User: A methionine lies amid acidic and hydrophobic side chains on a largely helical face of an HPt domain-containing protein from Photobacterium. What does a nanobody need to fit this site?

Target sequence: MINYAAFSESMDNDEDMMSMIVELYSAEHGDDVARIKELYANNDMETLFQTVHSLKGVLLTLCEEQATMQLEAIEVLCKNGNKPAAPMIDQVLVEIEKVNQQVTTLPIAN

Starting nanobody: EVQLVESGGGVVQPGGSLRLSCAASGFTFSKYPMSWVRQAPGKGPEWVSYILSSGSRTRYADSVKGRFTISRDNSKNTLYLQMNSLRPEDTALYYCAKPSLREGPGGIGLSSQGTLVTVSS

In silico complex, binder last:
Amino acid sequence: MINYAAFSESMDNDEDMMSMIVELYSAEHGDDVARIKELYANNDMETLFQTVHSLKGVLLTLCEEQATMQLEAIEVLCKNGNKPAAPMIDQVLVEIEKVNQQVTTLPIAN
Amino acid sequence: EVQLVESGGGVVQPGGSLRLSCAASGFTFSKYPMSWVRQAPGKGPEWVSYILSSGSRTRYADSVKGRFTISRDNSKNTLYLQMNSLRPEDTALYYCAKPSLREGPGGIGLSSQGTLVTVSS
Repeated sequence: MINYAAFSESMDNDEDMMSMIVELYSAEHGDDVARIKELYANNDMETLFQTVHSLKGVLLTLCEEQATMQLEAIEVLCKNGNKPAAPMIDQVLVEIEKVNQQVTTLPIAN
Repeated sequence: EVQLVESGGGVVQPGGSLRLSCAASGFTFSKYPMSWVRQAPGKGPEWVSYILSSGSRTRYADSVKGRFTISRDNSKNTLYLQMNSLRPEDTALYYCAKPSLREGPGGIGLSSQGTLVTVSS
């Protein structure tokens, strides 16, 4: 889940900039649950690594606290040539879905 | 292929008005915030304005607040900039941009080639 107070503080309470970042997250990463599922099922670990790396970077900017830690663990495994266990993937997808729901309810949401 | 094509630049006297248009293709325009950027001769890019995908929020540089209005028509995939009360210091190459987080927070993203606005007496 996004720590909204931390995100707002990191942006000096600039609601306009925060709204743009949240909207870009939805536009660029809103389909990442489906993308990660497909990449993992197809054993495309190189593209999975890049997708996870990109998503983690954006979630860190949003001050997200749970999916970022799990994406870090997945990213390290992929970088070392190891395939993440299916439960690790399933768990992070639950956290990403929570983020995708949360962004529709933020005070700066449309 | 993402394309942004702007029009509406030209020469105008101080106090005059111009309306810029930016036609977008190759991406889902209605999902993205859009921005206008300008570059005066011999200077770096200056961010002018942005608008959220729905048009619900806009922001302006202090130098243009109250004079410029950004708008969009998602049914036409078109971004607009209405420029009123133009000053000589507004002289610049104006271009529209599709922001992207892949270039970092606040990155300009993909931009058009630009249209020249000249404000001179």

Advisor: All structures and binding outcomes here come from a structure prediction model, not from measurement. Numbering runs sequentially along each chain, without an antibody scheme.

That methionine, target Met20, starts out against nanobody Pro33, Tyr50 and Leu52. Each variant mutates the nanobody and is compared with the parent sequence, the best design so far.

User: What happens with valine in place of Tyr32?

Advisor: Tyr32 rests against target Leu24, Ala27 and Glu28. The variant scores below the parent sequence and has no reliable pose. Valine is probably too short to cover that patch.

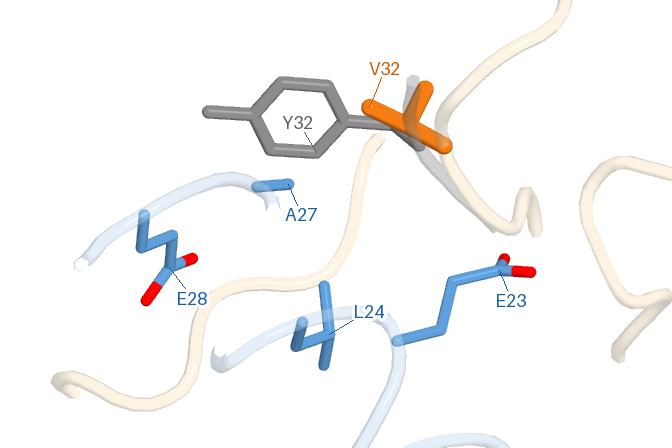
Valine in place of Tyr32 near target Leu24, Ala27 and Glu28, with the old side chain gray, the new one orange and target residues blue. Dashes in these pictures mark polar contacts in a single prediction; the description keeps to bonds found in a majority of the models.

User: And lysine in place of Tyr50, arginine in place of Ser53 and tyrosine in place of Leu101?

Advisor: Tyr50 touches target Asp16 and Met20 and hydrogen-bonds to the Asp16 and Met17 backbone. Ser53 hydrogen-bonds to target Glu23, while Leu101 meets target Leu24 and Val58 and bonds through its backbone to Glu28. The variant greatly underperforms in silico, with no dependable placement. Added charge and bulk may disrupt the fit, but no single mutation can be blamed.

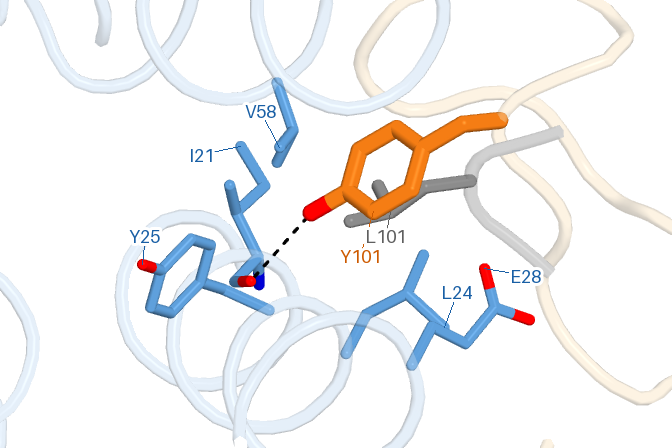
Tyrosine in place of Leu101, with target Ile21, Leu24, Tyr25, Glu28 and Val58.

User: What about lysine in place of Arg102?

Advisor: Arg102 only grazes target Glu28. The variant scores about level with the parent sequence and is not kept. Lysine finds no lasting contact, suggesting that this position contributes little.

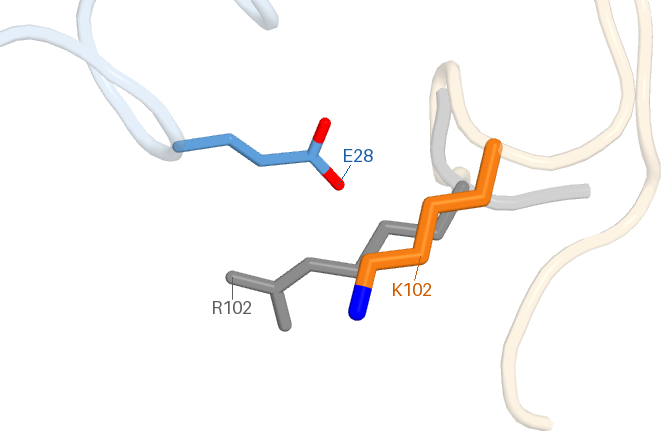
Lysine in place of Arg102, with target Glu28.

User: Glycine in place of Ser54?

Advisor: Ser54 just brushes target Asn110. The prediction hardly changes, so serine stays. Glycine scarcely reaches target Glu23, consistent with a peripheral position.

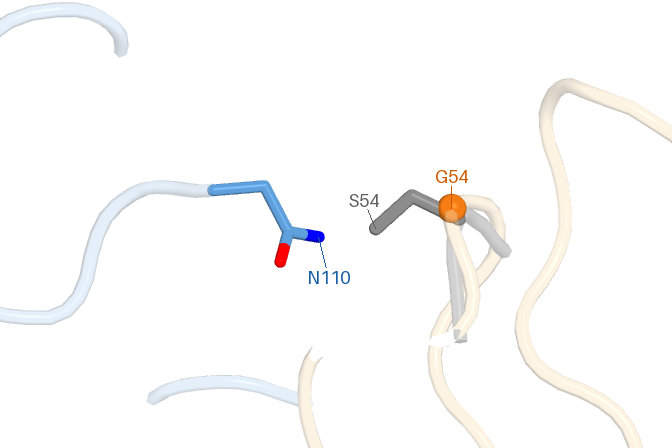
Glycine in place of Ser54, with target Asn110.

User: How about alanine in place of Pro33, isoleucine in place of Tyr50 and glycine in place of Ser56?

Advisor: On the target, Pro33 covers Met20, Glu23 and Leu24, Tyr50 engages Asp16, Met17 and Met20, and Ser56 skims Asn110. The combination is computed to be strongly unfavorable, and no convincing pose emerges. Shrinking two central side chains may leave gaps, though their effects are not separated.

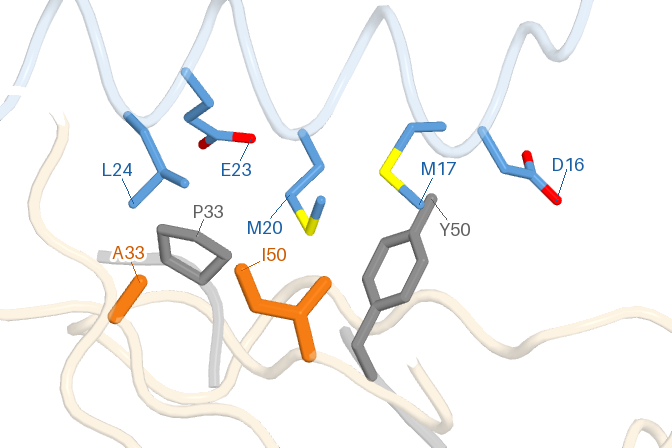
Isoleucine in place of Tyr50 and alanine in place of Pro33, with target Asp16, Met17, Met20, Glu23 and Leu24.

User: Serine in place of Tyr32, valine in place of Pro33 and alanine in place of Ser53?

Advisor: Tyr32 and Pro33 lie along the target helix between Met20 and Glu28, and Ser53 hydrogen-bonds to target Glu23. This variant scores far below the parent sequence, with its placement uncertain. Losing the Tyr32 ring plausibly contributes, given the earlier result with valine there.

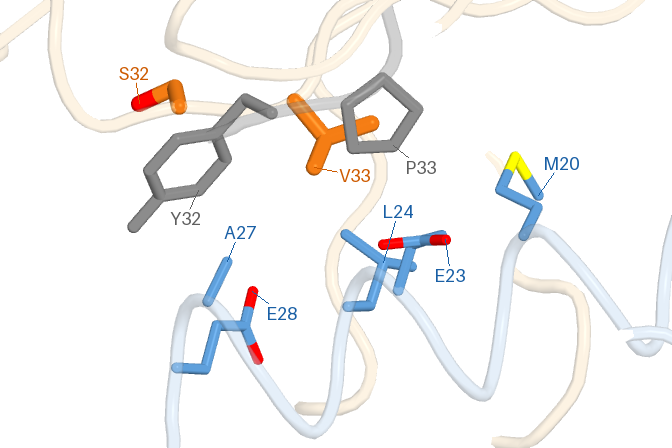
Valine in place of Pro33 and serine in place of Tyr32, with target Met20, Glu23, Leu24, Ala27 and Glu28.

User: What of tryptophan in place of Ser54 and phenylalanine in place of Arg57?

Advisor: Ser54 grazes target Asn110, while Arg57 forms a salt bridge with target Asp16 and a hydrogen bond with Ser19. The pair underperforms heavily in silico and yields no trustworthy pose. Either the lost charge pairing or the added bulk could be responsible.

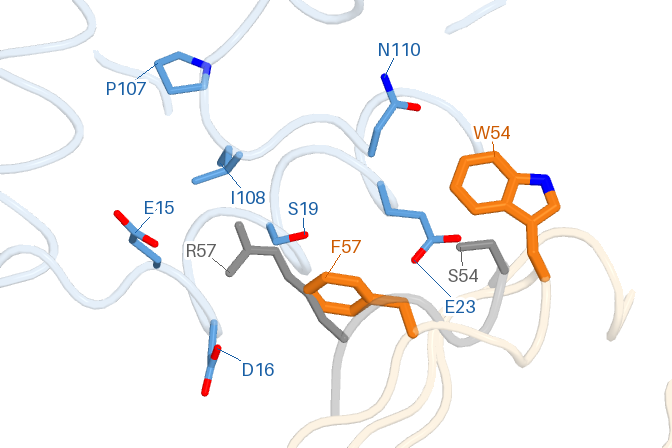
Phenylalanine in place of Arg57 and tryptophan in place of Ser54, with target Asp16, Ser19 and Asn110.

User: And phenylalanine in place of Tyr50?

Advisor: Tyr50 leans on target Asp16 and Met20 and hydrogen-bonds to the Asp16 and Met17 backbone. The mutation is computed to be favorable and enters the parent sequence. Phe50 lies against target Asp16, Met17 and Met20, and nanobody Arg57 gains packing with target Ser19. Beside two methionines, the hydroxyl's hydrogen bonds may not repay the cost of removing it from water.

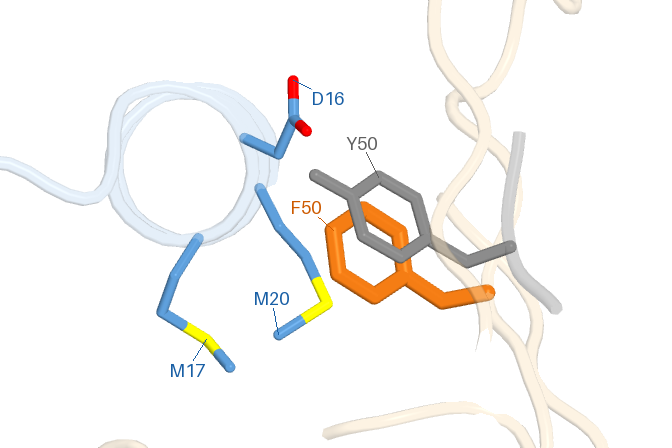
Phenylalanine in place of Tyr50, with target Asp16, Met17 and Met20.

User: Alanine in place of Ser53, with phenylalanine in place of Pro105?

Advisor: Ser53 hydrogen-bonds to target Glu23 through both side chain and backbone, and Pro105 touches target Thr61. The variant is computed to be about neutral, and neither mutation is kept. Ala53 retains the backbone bond and rests on Glu23, while Phe105 reaches target Met17, Met20, Ile21 and Leu24. The contacts do not explain why that extra packing brings no gain.

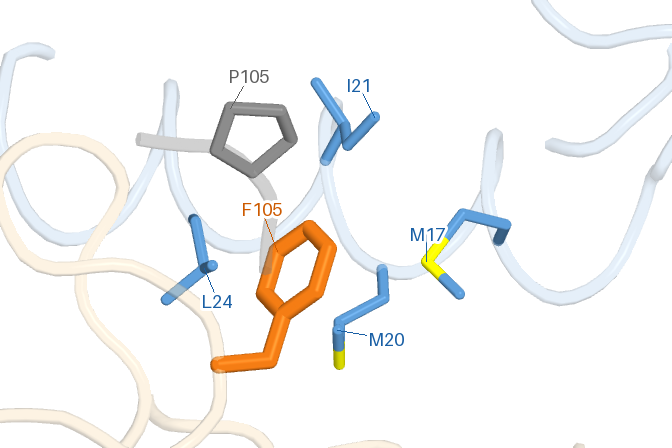
Phenylalanine in place of Pro105, with target Met17, Met20, Ile21 and Leu24 and the old binder overlaid on the new pose.

User: What does valine in place of Pro33 do alone?

Advisor: Pro33 sits against target Met20, Glu23 and Leu24. The variant underperforms in silico. Valine touches the same residues, and nanobody Arg57 gains a salt bridge with target Glu15, so contacts do not account for the decline. Proline's rigidity may help shape the loop.

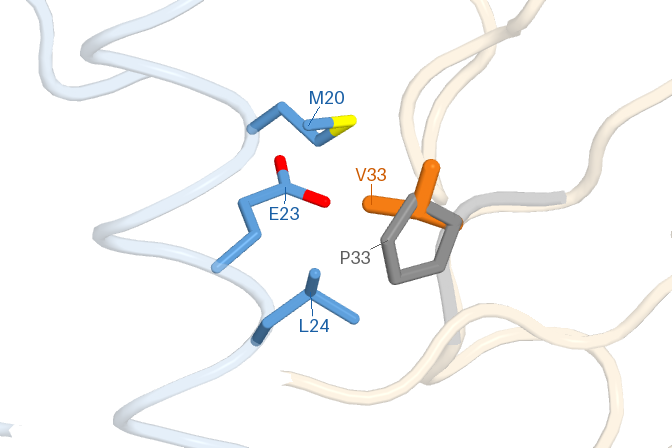
Valine in place of Pro33, with target Met20, Glu23 and Leu24.

User: How about isoleucine in place of Leu101 and leucine in place of Gly106?

Advisor: Leu101 now contacts target Ile21, Leu24, Tyr25 and Val58, with a backbone bond to Glu28, while Gly106 has no consistent partner. The variant scores above the parent sequence and replaces it. Ile101 keeps those contacts except Ile21, and Leu106 reaches target Met20, although nanobody Pro99 leaves target Leu24. Covering the methionine may help, but neither mutation is isolated.

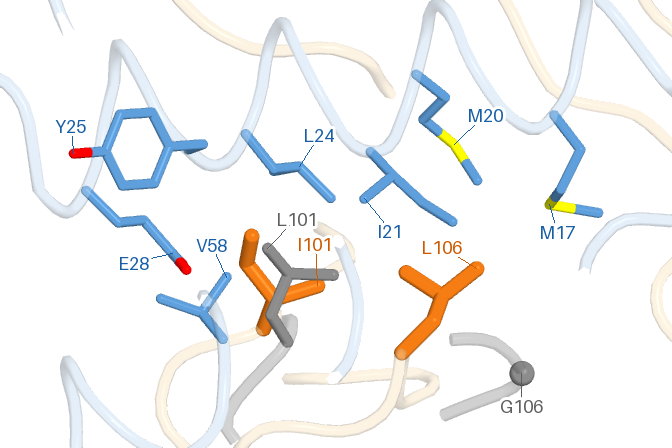
Isoleucine in place of Leu101 and leucine in place of Gly106, with target Met20, Leu24, Tyr25 and Val58.

User: Tryptophan in place of Arg59 and phenylalanine in place of Pro105?

Advisor: Arg59 touches target Asp14 and Asp16, forming a salt bridge with the former, and Pro105 skims target Thr61. The pair is computed to be highly unfavorable, leaving no reliable pose. Tryptophan cannot keep that salt bridge and may also lack room.

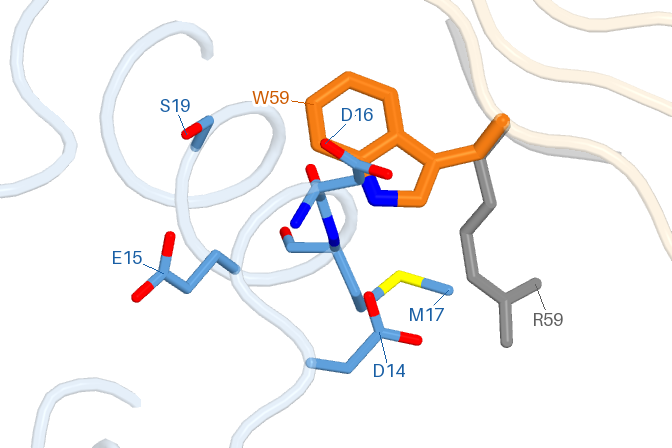
Tryptophan in place of Arg59, overlaid on the earlier pose, with target Asp14, Asp16 and Ser19.

User: And phenylalanine in place of Pro105 by itself?

Advisor: Pro105 has only that faint contact with target Thr61. The variant scores roughly even and is set aside. Phe105 also just brushes Thr61. Target Glu28 loses hydrogen bonds with nanobody Ser100 and Ile101 but gains Tyr32 packing and a Lys98 salt bridge, perhaps an even trade. This implicates Trp59, alone or combined with Phe105, in the preceding decline.

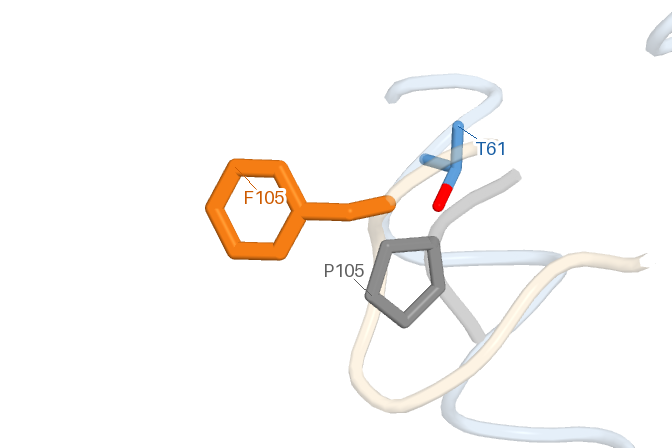
Phenylalanine in place of Pro105, with target Thr61.

User: What about tryptophan in place of Leu52?

Advisor: Leu52 lies across target Ser19, Met20 and Glu23. The variant performs about equally in silico, so leucine stays. Trp52 keeps those partners, adding contact with target Asp16 and a hydrogen bond to Ser19. Nanobody Phe50 and Arg57 lose packing with those same residues, which may cancel the benefit.

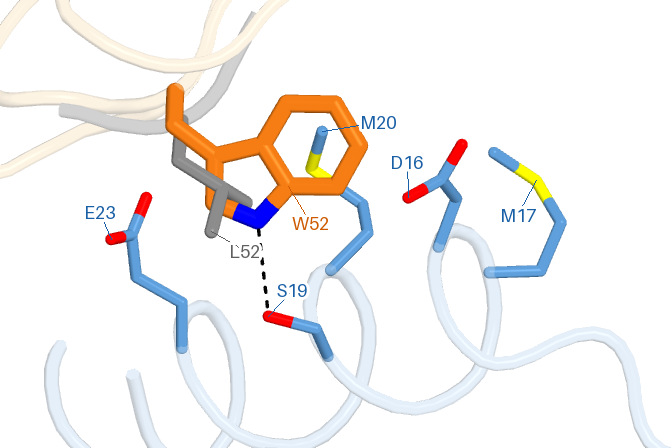
Tryptophan in place of Leu52, with target Asp16, Ser19, Met20 and Glu23.

User: Glycine in place of Leu52, alanine in place of Ser53 and tryptophan in place of Arg59?

Advisor: On the target, Leu52 covers Ser19, Met20 and Glu23, Ser53 bonds to Glu23, and Arg59 engages Asp14 and Asp16. The variant greatly outperforms the parent sequence in silico, and all three mutations carry forward.

The pose shifts. Trp59 spreads over target Asp16, Ser19, Met20 and Glu23, while Gly52 and Ala53 only graze Glu23. Nanobody Lys31 gains a salt bridge with target Asp31, Pro33 trades target Met20 for Ala27, and Phe50 trades target Asp16 and Met17 for Glu23. Since Trp59 inherits Leu52's partners, glycine plausibly makes room for it, though the gain belongs to the whole set.

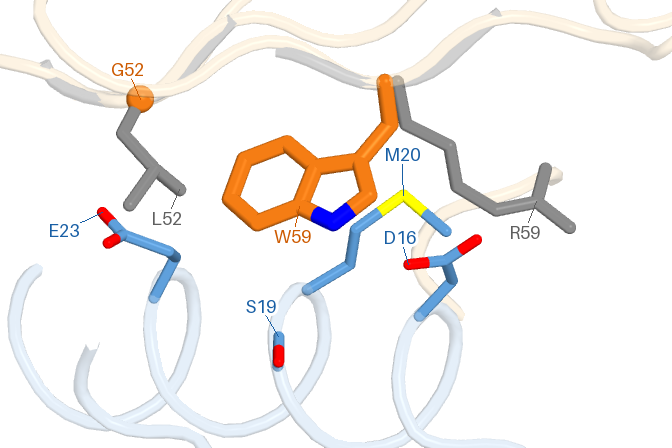
Tryptophan in place of Arg59 and glycine in place of Leu52, with target Asp16, Ser19, Met20 and Glu23 and the old binder overlaid on the new pose.

User: Isoleucine in place of Gly52, glutamine in place of Ile101 and tryptophan in place of Leu106?

Advisor: Gly52 skims target Glu23, Ile101 nestles among target Ile21, Leu24, Tyr25, Glu28 and Val58, and Leu106 touches target Met17. The variant scores far below the parent sequence, without a credible pose. Crowding nanobody Trp59, burying a polar amide or enlarging position 106 could each contribute.

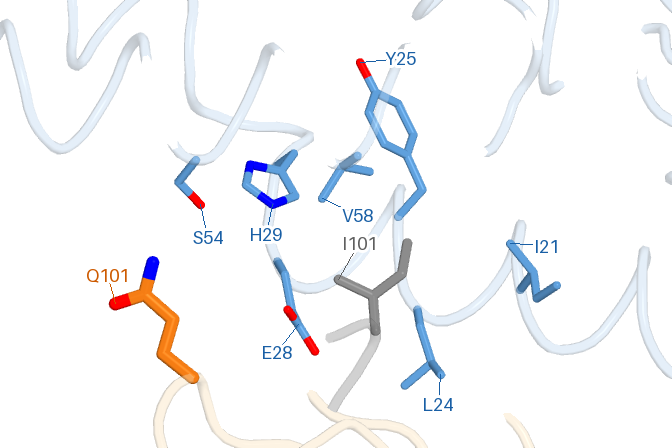
Glutamine in place of Ile101, overlaid on the earlier pose, with target Ile21, Leu24, Tyr25, Glu28 and Val58.

User: And methionine in place of Ser100?

Advisor: Ser100 lightly touches target Leu24 and Glu28. The mutation is computed to be essentially neutral and is not kept. Methionine rests against Glu28, probably a poor partner for a hydrophobic side chain.

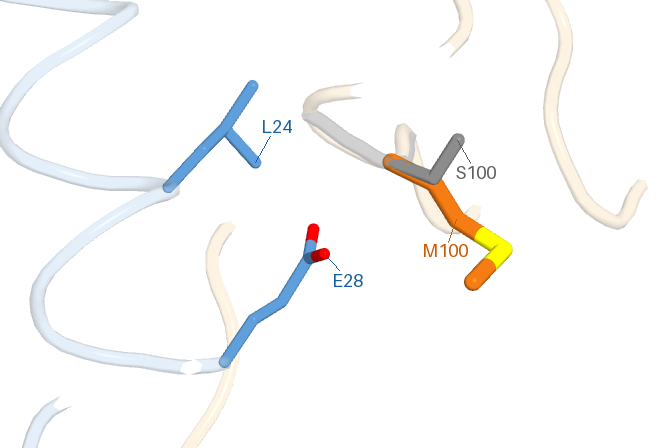
Methionine in place of Ser100, with target Leu24 and Glu28.

User: Methionine in place of Phe50, with asparagine in place of Pro99?

Advisor: Phe50 contacts target Met20, Glu23 and Leu24, and Pro99 also meets Leu24. The variant underperforms sharply in silico. Asn99 still reaches target Leu24, but nanobody Met50 and Pro105 do not. New hydrogen bonds to target Ser19 and Glu23 apparently cannot offset the lost packing, and either mutation may be responsible.

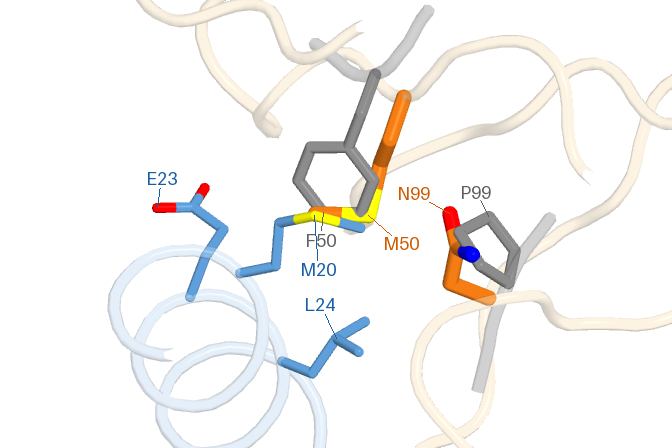
Methionine in place of Phe50 and asparagine in place of Pro99, with target Met20, Glu23 and Leu24.

User: What about arginine in place of Lys31 and histidine in place of Ser100?

Advisor: Lys31 forms a salt bridge with target Asp31, and Ser100 brushes target Leu24 and Glu28. The variant scores about level with the parent sequence, which stands. Arg31 keeps the bridge and adds a hydrogen bond to the target's Ala27 backbone, while His100 remains marginal. Either positive side chain seems to serve.

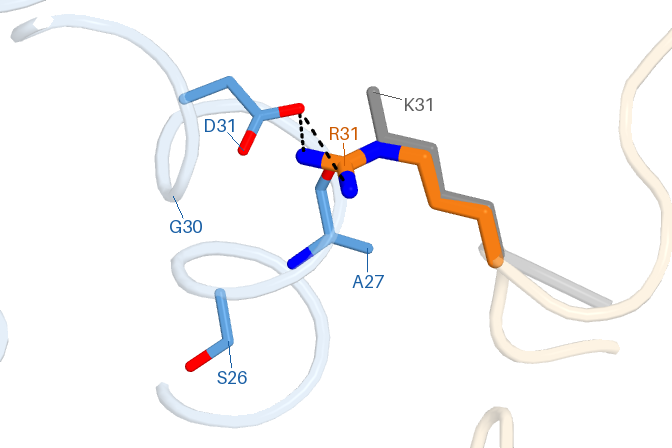
Arginine in place of Lys31, with target Ala27 and Asp31.

User: Which design is best overall?

Advisor: The best predicted sequence is: EVQLVESGGGVVQPGGSLRLSCAASGFTFSKYPMSWVRQAPGKGPEWVSFIGASGSRTWYADSVKGRFTISRDNSKNTLYLQMNSLRPEDTALYYCAKPSIREGPLGIGLSSQGTLVTVSS

It carries Phe50, Gly52, Ala53, Trp59, Ile101 and Leu106, scores far above the starting nanobody, and has a confidently modelled interface.

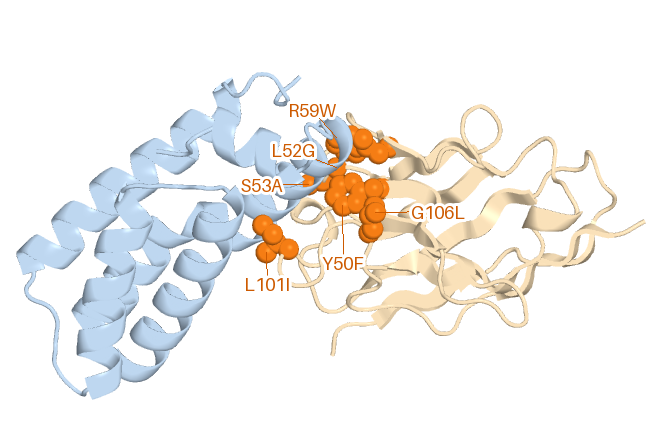
The final complex, with the target pale blue, the binder pale orange and side chains that differ from the start as orange spheres.

User: So what does this target want from a binder?

Advisor: The predictions favor hydrophobic cover around target Met20 and Leu24. On the nanobody, that means aromatic rings at 50 and 59, with Trp59 accompanied by small residues at 52 and 53. It also means an aliphatic side chain at 101, reaching toward target Tyr25 and Val58, and leucine at 106 beside target Met17. Nanobody Tyr32, Trp47 and the prolines at 33, 99 and 105 complete the packing, and a positive residue at 31 pairs with target Asp31.

The predictions disfavor shrinking nanobody Tyr32, replacing Pro33, and combinations that remove the ring at 50, replace Arg57 or put polar groups at 101. Extra contacts alone often bring no computed gain, and a large side chain is best judged together with the neighbors that may have to make room for it.